A protein surface that mixes charged and polar side chains with small hydrophobic patches is a demanding site, because a binder must make up for the water it strips from each polar group. The very short patch repair endonuclease, a bacterial DNA repair enzyme, presented such a surface to a 116-residue nanobody. All structures and binding effects described here were computed rather than measured.

Target sequence: MADVHSVETRSYNMSQIKGKNTKPEMLVRKFLHANGFRYRLHVKDMPGRPDIILPKYKTVIFINGCFWHGHEGCKYYVIPKTRTDWWRQKINSNINNDRKACQKLTENQWNVIVIWECELRKDKLENTLKELLVKLGKT

Starting nanobody: EVQLVESGGGLVQAGGSLRLFCAASGFTVRYFQIAWLRQAPGKRREWVALINSNGILVYADSVKDRFTISRDNAKNTVSLQMNSLKPEDTAIYFCARPGKLGRYLWGQGTQVTVSS

The two are predicted to dock like this:
Amino acid sequence: MADVHSVETRSYNMSQIKGKNTKPEMLVRKFLHANGFRYRLHVKDMPGRPDIILPKYKTVIFINGCFWHGHEGCKYYVIPKTRTDWWRQKINSNINNDRKACQKLTENQWNVIVIWECELRKDKLENTLKELLVKLGKT
Amino acid sequence: EVQLVESGGGLVQAGGSLRLFCAASGFTVRYFQIAWLRQAPGKRREWVALINSNGILVYADSVKDRFTISRDNAKNTVSLQMNSLKPEDTAIYFCARPGKLGRYLWGQGTQVTVSS
């Protein structure tokens, strides 16, 4: 079994990649690649259009923006005071779509992993990626 | 060893309530999608409710608004509160998590019998 510390070191080095040019999805994909996972993108007809699909593990990963997907209790989820009802309805619609997608994927026996973007920030990144390995059964 | 043990089943009259428990050992429930499934006599095993690792709850239409799934991370358990039970809820109930290569791991199940 690969040493967890080796994985943490590799993940830490990836966090030194240039600032705003690195999307949260790219951080996760690079980590998966570095740890030997094969994944697919842009699979047609997948409920909710997951960001990452791991067919060998029957697992999909959603990387959700905290505001847009309504991350409850998160400091990055604050409904604007302008057009508040409109924003609330829009975000609630996204939350409902997320729930429906999760239901459809579960009915087809997919494991669904959600990673919030705040969990990929520098101070949480290492732990989030370590937990991802546990969720995939690699520890 | 990774194990799931269901408990809390029994005989209950229609309209009654029952709470099932799923005790996990060898892994932490917080990191996994945990589902309840059931199998009635002569029928295929069907999905009932789930909680994913981020706390999203999803229910089958047949149990929506009557059943509530919850997770206790401190006790490493998942429970299923079943209210307004009907005879068609009679089944063996299993809790399950994803295992290796997309296969589910589940326990021996617990019998729920709802009498009219």

Numbering is sequential along each chain and follows no antibody scheme. Each variant was made from and compared with the template, the best design up to that point. The first template was the starting nanobody, which could not be placed reliably on the target.

Q33F, applied to the binder's CDR1, yielded a looser predicted binder. It exchanged a polar amide for an aromatic ring, but neither design had a dependable pose, so no contact could explain the loss. Q33 was retained.

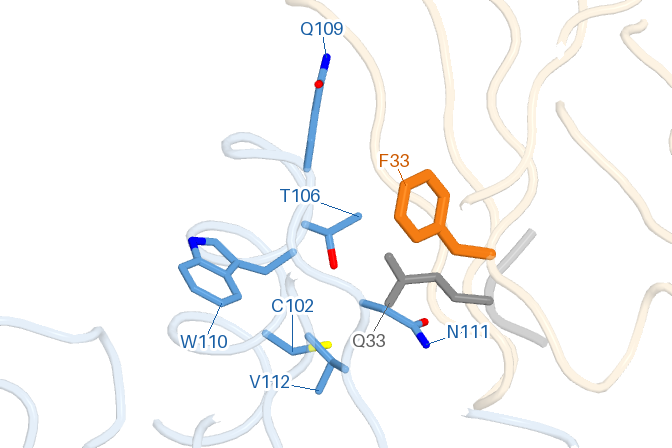
Q33F near target T106, W110, N111 and V112, with the old side chain gray, the new one orange and target residues blue. In every panel, a dashed line is a polar contact in that particular model; the text counts only contacts that most of the models share.

G102E in CDR3 sent predicted binding down relative to the template and was discarded. The mutation added a negative charge at a flexible loop position. With the complex still poorly defined, the cause remained unclear.

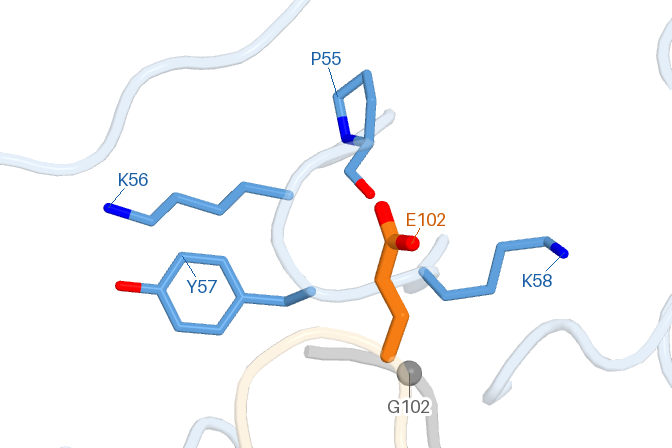
G102E with target P55, K56, Y57 and K58.

Variant P98L, also in CDR3, roughly matched the template in predicted affinity. Replacing the rigid proline ring with leucine left the binding mode unresolved, and the template kept P98.

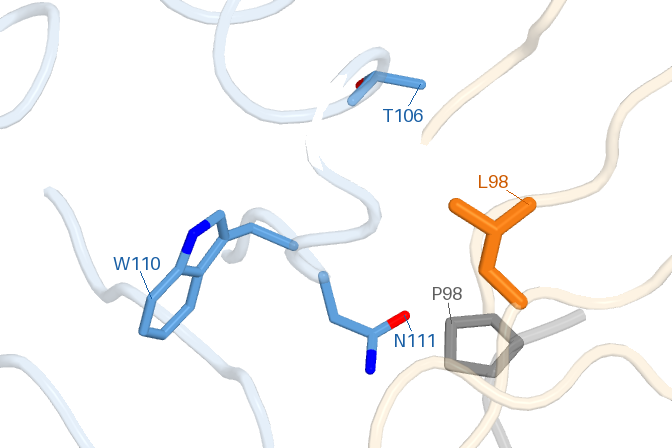
P98L with target T106, W110 and N111.

The calculations indicated that Y31L in CDR1 favored complex formation. The nanobody now adopted a credible pose, with its L31 resting against target E131. A compact aliphatic group probably suited the methylene stem of this helical glutamate better than the larger phenol ring did. This variant became the template.

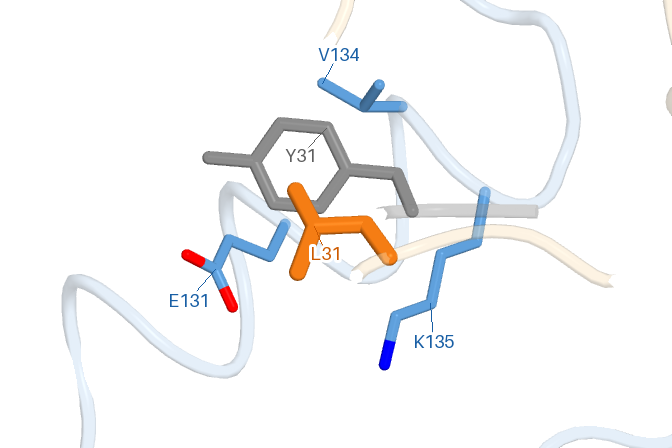
Y31L with target E131, V134 and K135.

In the L31Y/G102P variant, predicted recognition was far poorer than in the template. Binder L31 had lain against target E131, and G102 had grazed target K56 and Y57; now no reliable pose remained. Restoring tyrosine probably undid the preceding gain, although proline may have contributed. Neither mutation was kept.

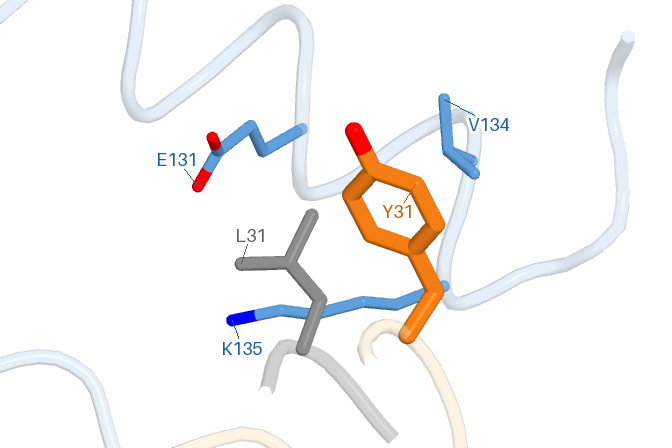
L31Y with target E131, V134 and K135.

For L31S/G102V, modelled binding deteriorated sharply, and the pair was dropped. The pose was again lost. Serine may have been too small and polar to replace leucine against target E131, but its effect could not be separated from that of a branched valine in CDR3.

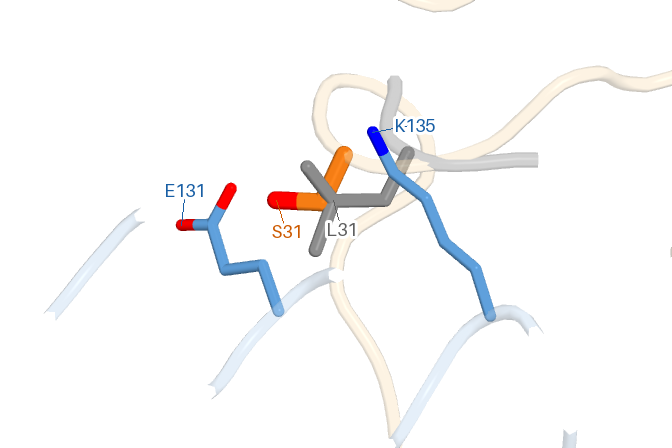
L31S with target E131 and K135.

V29I/L101G yielded a tighter predicted binder and was carried forward. CDR1 position 29 made no lasting target contact with either side chain. In CDR3, L101 had leaned on target K56 and Y57, whereas glycine only brushed them. The contacts therefore did not explain the gain, which might have reflected a freer loop or better internal packing.

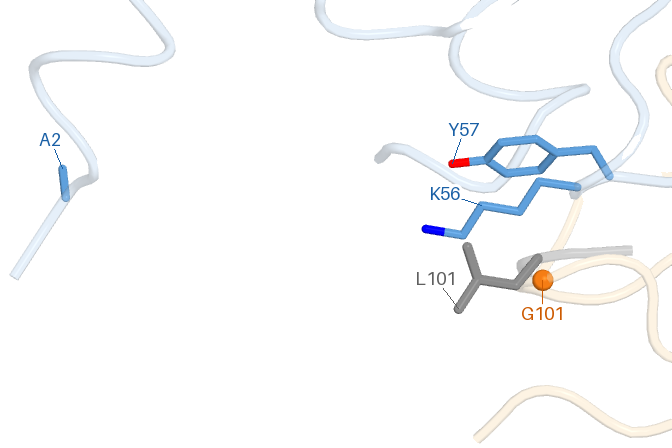
L101G with target A2, K56 and Y57.

L50I/I56V in CDR2 moved predicted binding up, giving a new template. The pose shifted: binder I50 preserved the contact with target T106, and V56 settled against C102 and Q103, where isoleucine had only skimmed C102 and V114. Binder V58 also gained target T106 and E107. This closer fit along the helix apparently outweighed losing the hydrogen bond from binder Q33 to the target V112 backbone and the packing of framework W47 against target Q103 and T106.

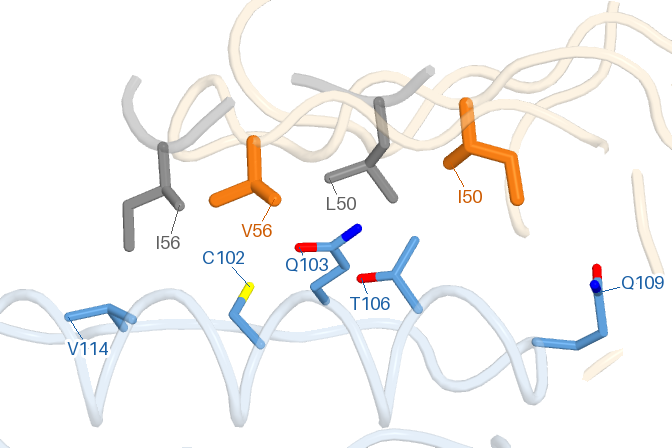
L50I/I56V with target C102, Q103, T106 and V114.

Variant F32R/Y104S showed greatly decreased predicted affinity and was set aside. Binder F32 had covered target V134 and K135, but arginine reached only V134, and S104 gave up a faint contact with target Q109. Binder V56 and P98 also lost target Q103 and N111, respectively. A positive charge beside K135 may have been unfavorable, although neither mutation was tested alone.

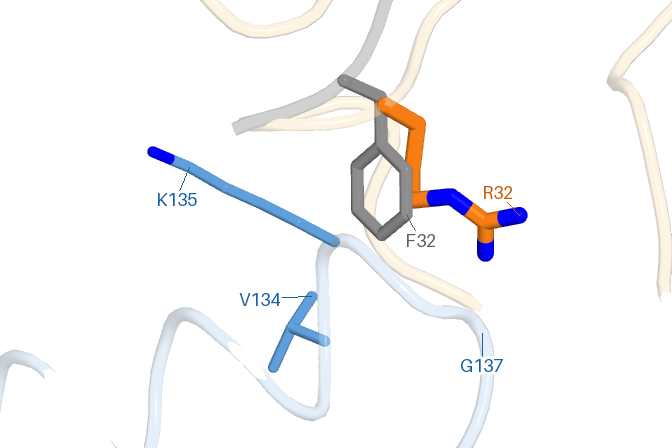
F32R with target V134, K135 and G137.

The calculations indicated that G99A/Y104P disfavored complex formation, so the template stood. Both CDR3 positions lost marginal contacts, position 99 with target L136 and G137 and position 104 with target Q109. Because both mutations restrict the backbone, a less adaptable loop was a plausible cause.

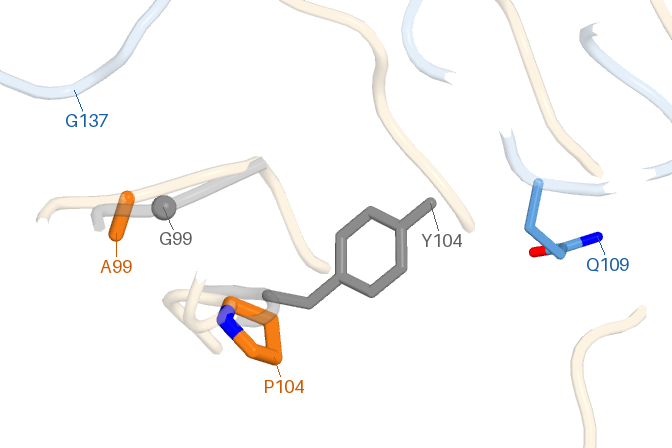
G99A/Y104P with target Q109 and G137.

In the N52S variant, predicted recognition improved, and the mutation was adopted. This CDR2 asparagine had lightly touched target C102, T106 and V112, while serine stayed just within reach of C102 and T106. No new interaction explained the gain; the smaller side chain may simply have fitted more easily beside the helix.

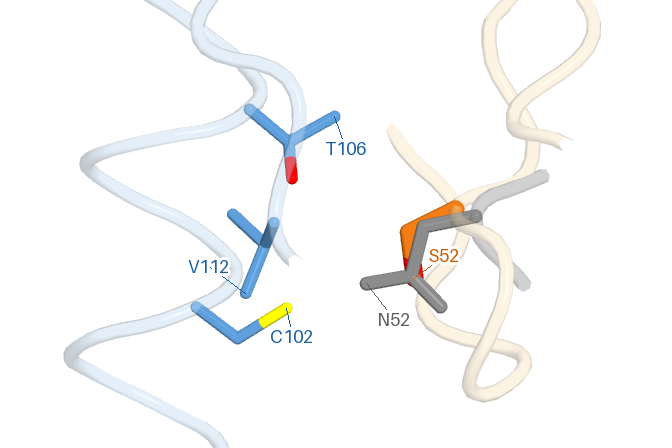
N52S with target C102, T106 and V112.

For F32M/G99F, modelled binding improved, and both mutations entered the template. Binder M32 kept target V134 but released K135, and F99 only grazed target G137. Elsewhere, binder L31 gained target V134, R97 hydrogen-bonded to the target T139 backbone, and K100 formed a main-chain hydrogen bond with target G137. The benefit thus seemed indirect, arising as neighboring residues settled onto the target's C-terminal segment, and could not be assigned to either mutation.

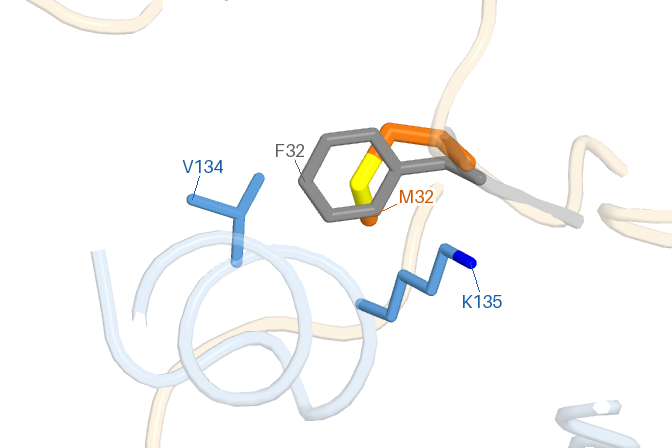
F32M with target V134 and K135.

V58R/G101E yielded a much looser predicted binder and was rejected. Binder E101 packed against target K56 and Y57 and formed a salt bridge with K56. R58, however, left target T106 and E107 for C102 and R99, hydrogen-bonding to the latter's backbone. Binder V56 lost its helix contacts and S53 its hydrogen bond to the target V112 backbone. The new interactions, including binder S53 with target K135 and N54 with the V114 backbone, apparently could not offset this disturbance of CDR2.

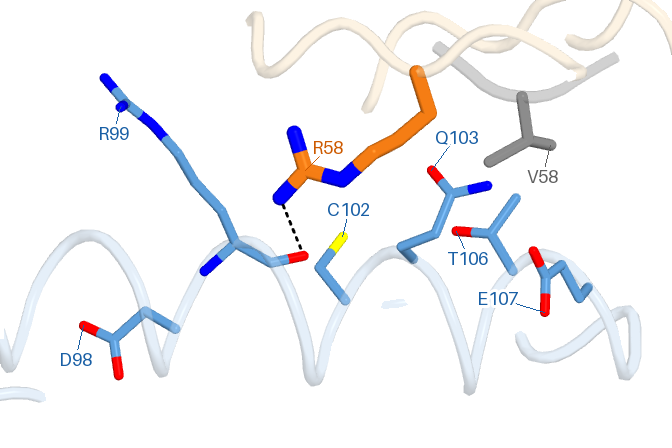
V58R with target R99, C102, Q103, T106 and E107.

V56A/R97L sent predicted binding far down and was not retained. Alanine no longer reached target C102 and Q103, and leucine could not reproduce arginine's hydrogen bond to the target T139 backbone. Either loss could have dominated. New hydrogen bonds from binder Q33 and Y104 to the backbones of target V112 and Q109, respectively, evidently did not compensate.

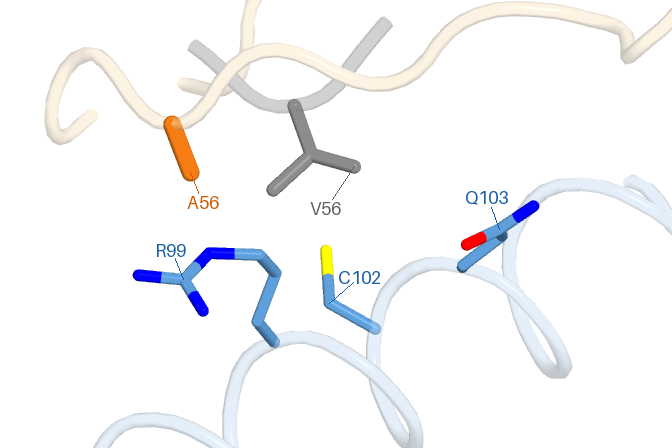
V56A with target R99, C102 and Q103.

Variant R97H/Y104F had much lower predicted affinity, leaving the template unchanged. Binder F104 packed more closely against target Q109, but the shorter H97 lost the bond to target T139. The pose shifted, bringing binder S53 against target K135 and V58 against target R99, while parting V56 from target C102. Binder Q33 and S53 also lost their hydrogen bonds to the target W110 and V112 backbones. Added packing seemed a poor substitute for these polar anchors.

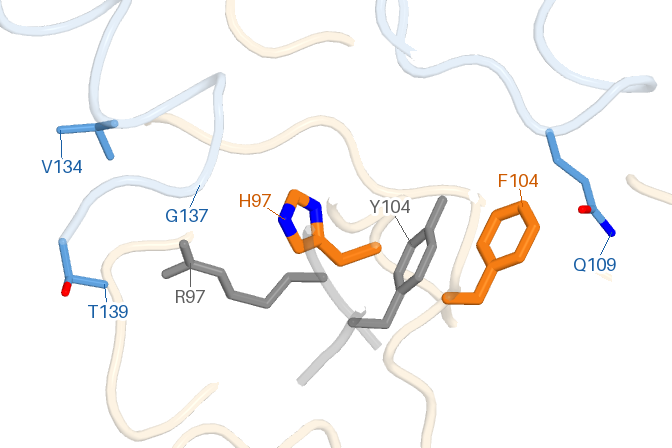
R97H/Y104F with target Q109, V134, G137 and T139.

The calculations indicated that T28P/G102N favored complex formation, and the pair was kept. Binder position 28 stayed clear of the target. N102 formed a main-chain hydrogen bond with target K56, which glycine had merely brushed along with Y57. Since that bond did not involve the side chain, asparagine may have favored a suitable loop shape, while proline may have stiffened CDR1. Their contributions were not separated.

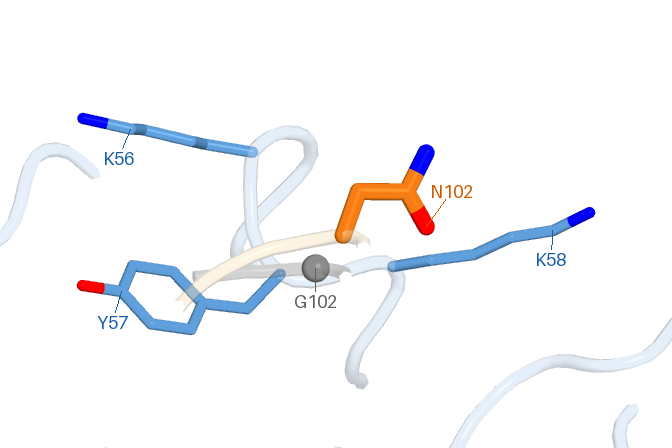
G102N with target K56, Y57 and K58.

In the Q33D variant, predicted recognition was far poorer, and Q33 stayed. The glutamine had hydrogen-bonded to the target W110 backbone and lain against N111; with aspartate, no dependable pose remained. Aspartate is shorter, charged and unable to donate a side-chain hydrogen bond, so it was probably costly to bury there. Phenylalanine, tried earlier, also lacked a donor.

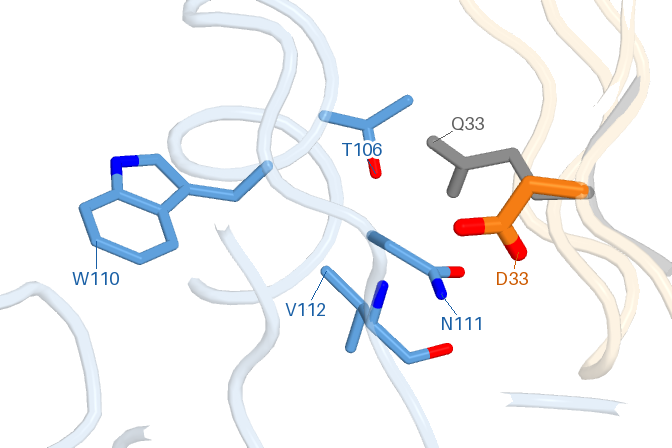
Q33D laid onto the earlier design's pose, with target T106, W110, N111 and V112.

For S52G/L57I, modelled binding persisted essentially unchanged, and the template was kept. Glycine gave up serine's slight contacts with target C102 and T106, while binder I57 grazed target Q103 as leucine had. Both positions appeared peripheral to the interface.

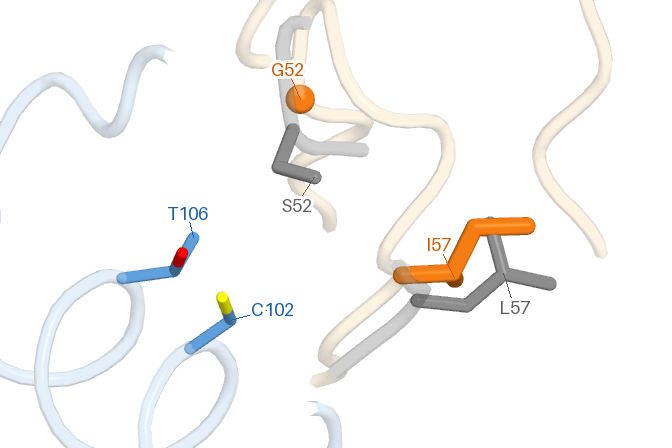
S52G/L57I with target C102 and T106.

The best design was therefore T28P/V29I/Y31L/F32M/L50I/N52S/I56V/G99F/L101G/G102N, which had a confidently modelled interface and was predicted to bind far better than the starting nanobody.

Final nanobody: EVQLVESGGGLVQAGGSLRLFCAASGFPIRLMQIAWLRQAPGKRREWVAIISSNGVLVYADSVKDRFTISRDNAKNTVSLQMNSLKPEDTAIYFCARPFKGNRYLWGQGTQVTVSS

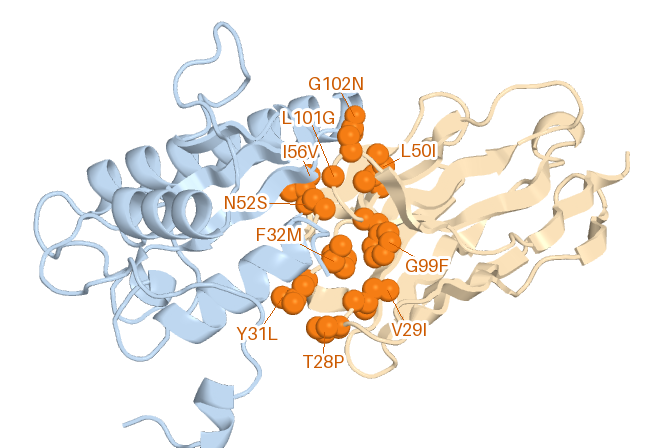
The final complex, with the target pale blue, the binder pale orange and side chains that differ from the start as orange spheres.

Overall, the predictions favored medium-sized nonpolar side chains against the target's helices. Binder L31 covered target E131, V134 and K135, supported by M32 on V134 and a salt bridge from R30 to E131. Binder I50, V56 and V58 covered target C102, Q103, T106 and E107, with further packing from W47, N54 and P98 on target Q109, V114 and N111, respectively.

They also favored hydrogen bonds to the target backbone. These came from the side chains of binder Q33, S53 and R97 to target W110, V112 and T139, and from the main chain of binder K100 and N102 to target G137 and K56. Small residues suited binder positions 52 and possibly 101.

The clearest things to avoid in the binder were tyrosine at 31 and aspartate or phenylalanine at 33. Paired mutations also argued, less directly, against serine at 31, arginine at 32 or 58, alanine at 56 and replacing R97. A new salt bridge did not rescue predicted binding when helix packing and a backbone hydrogen bond were lost alongside it.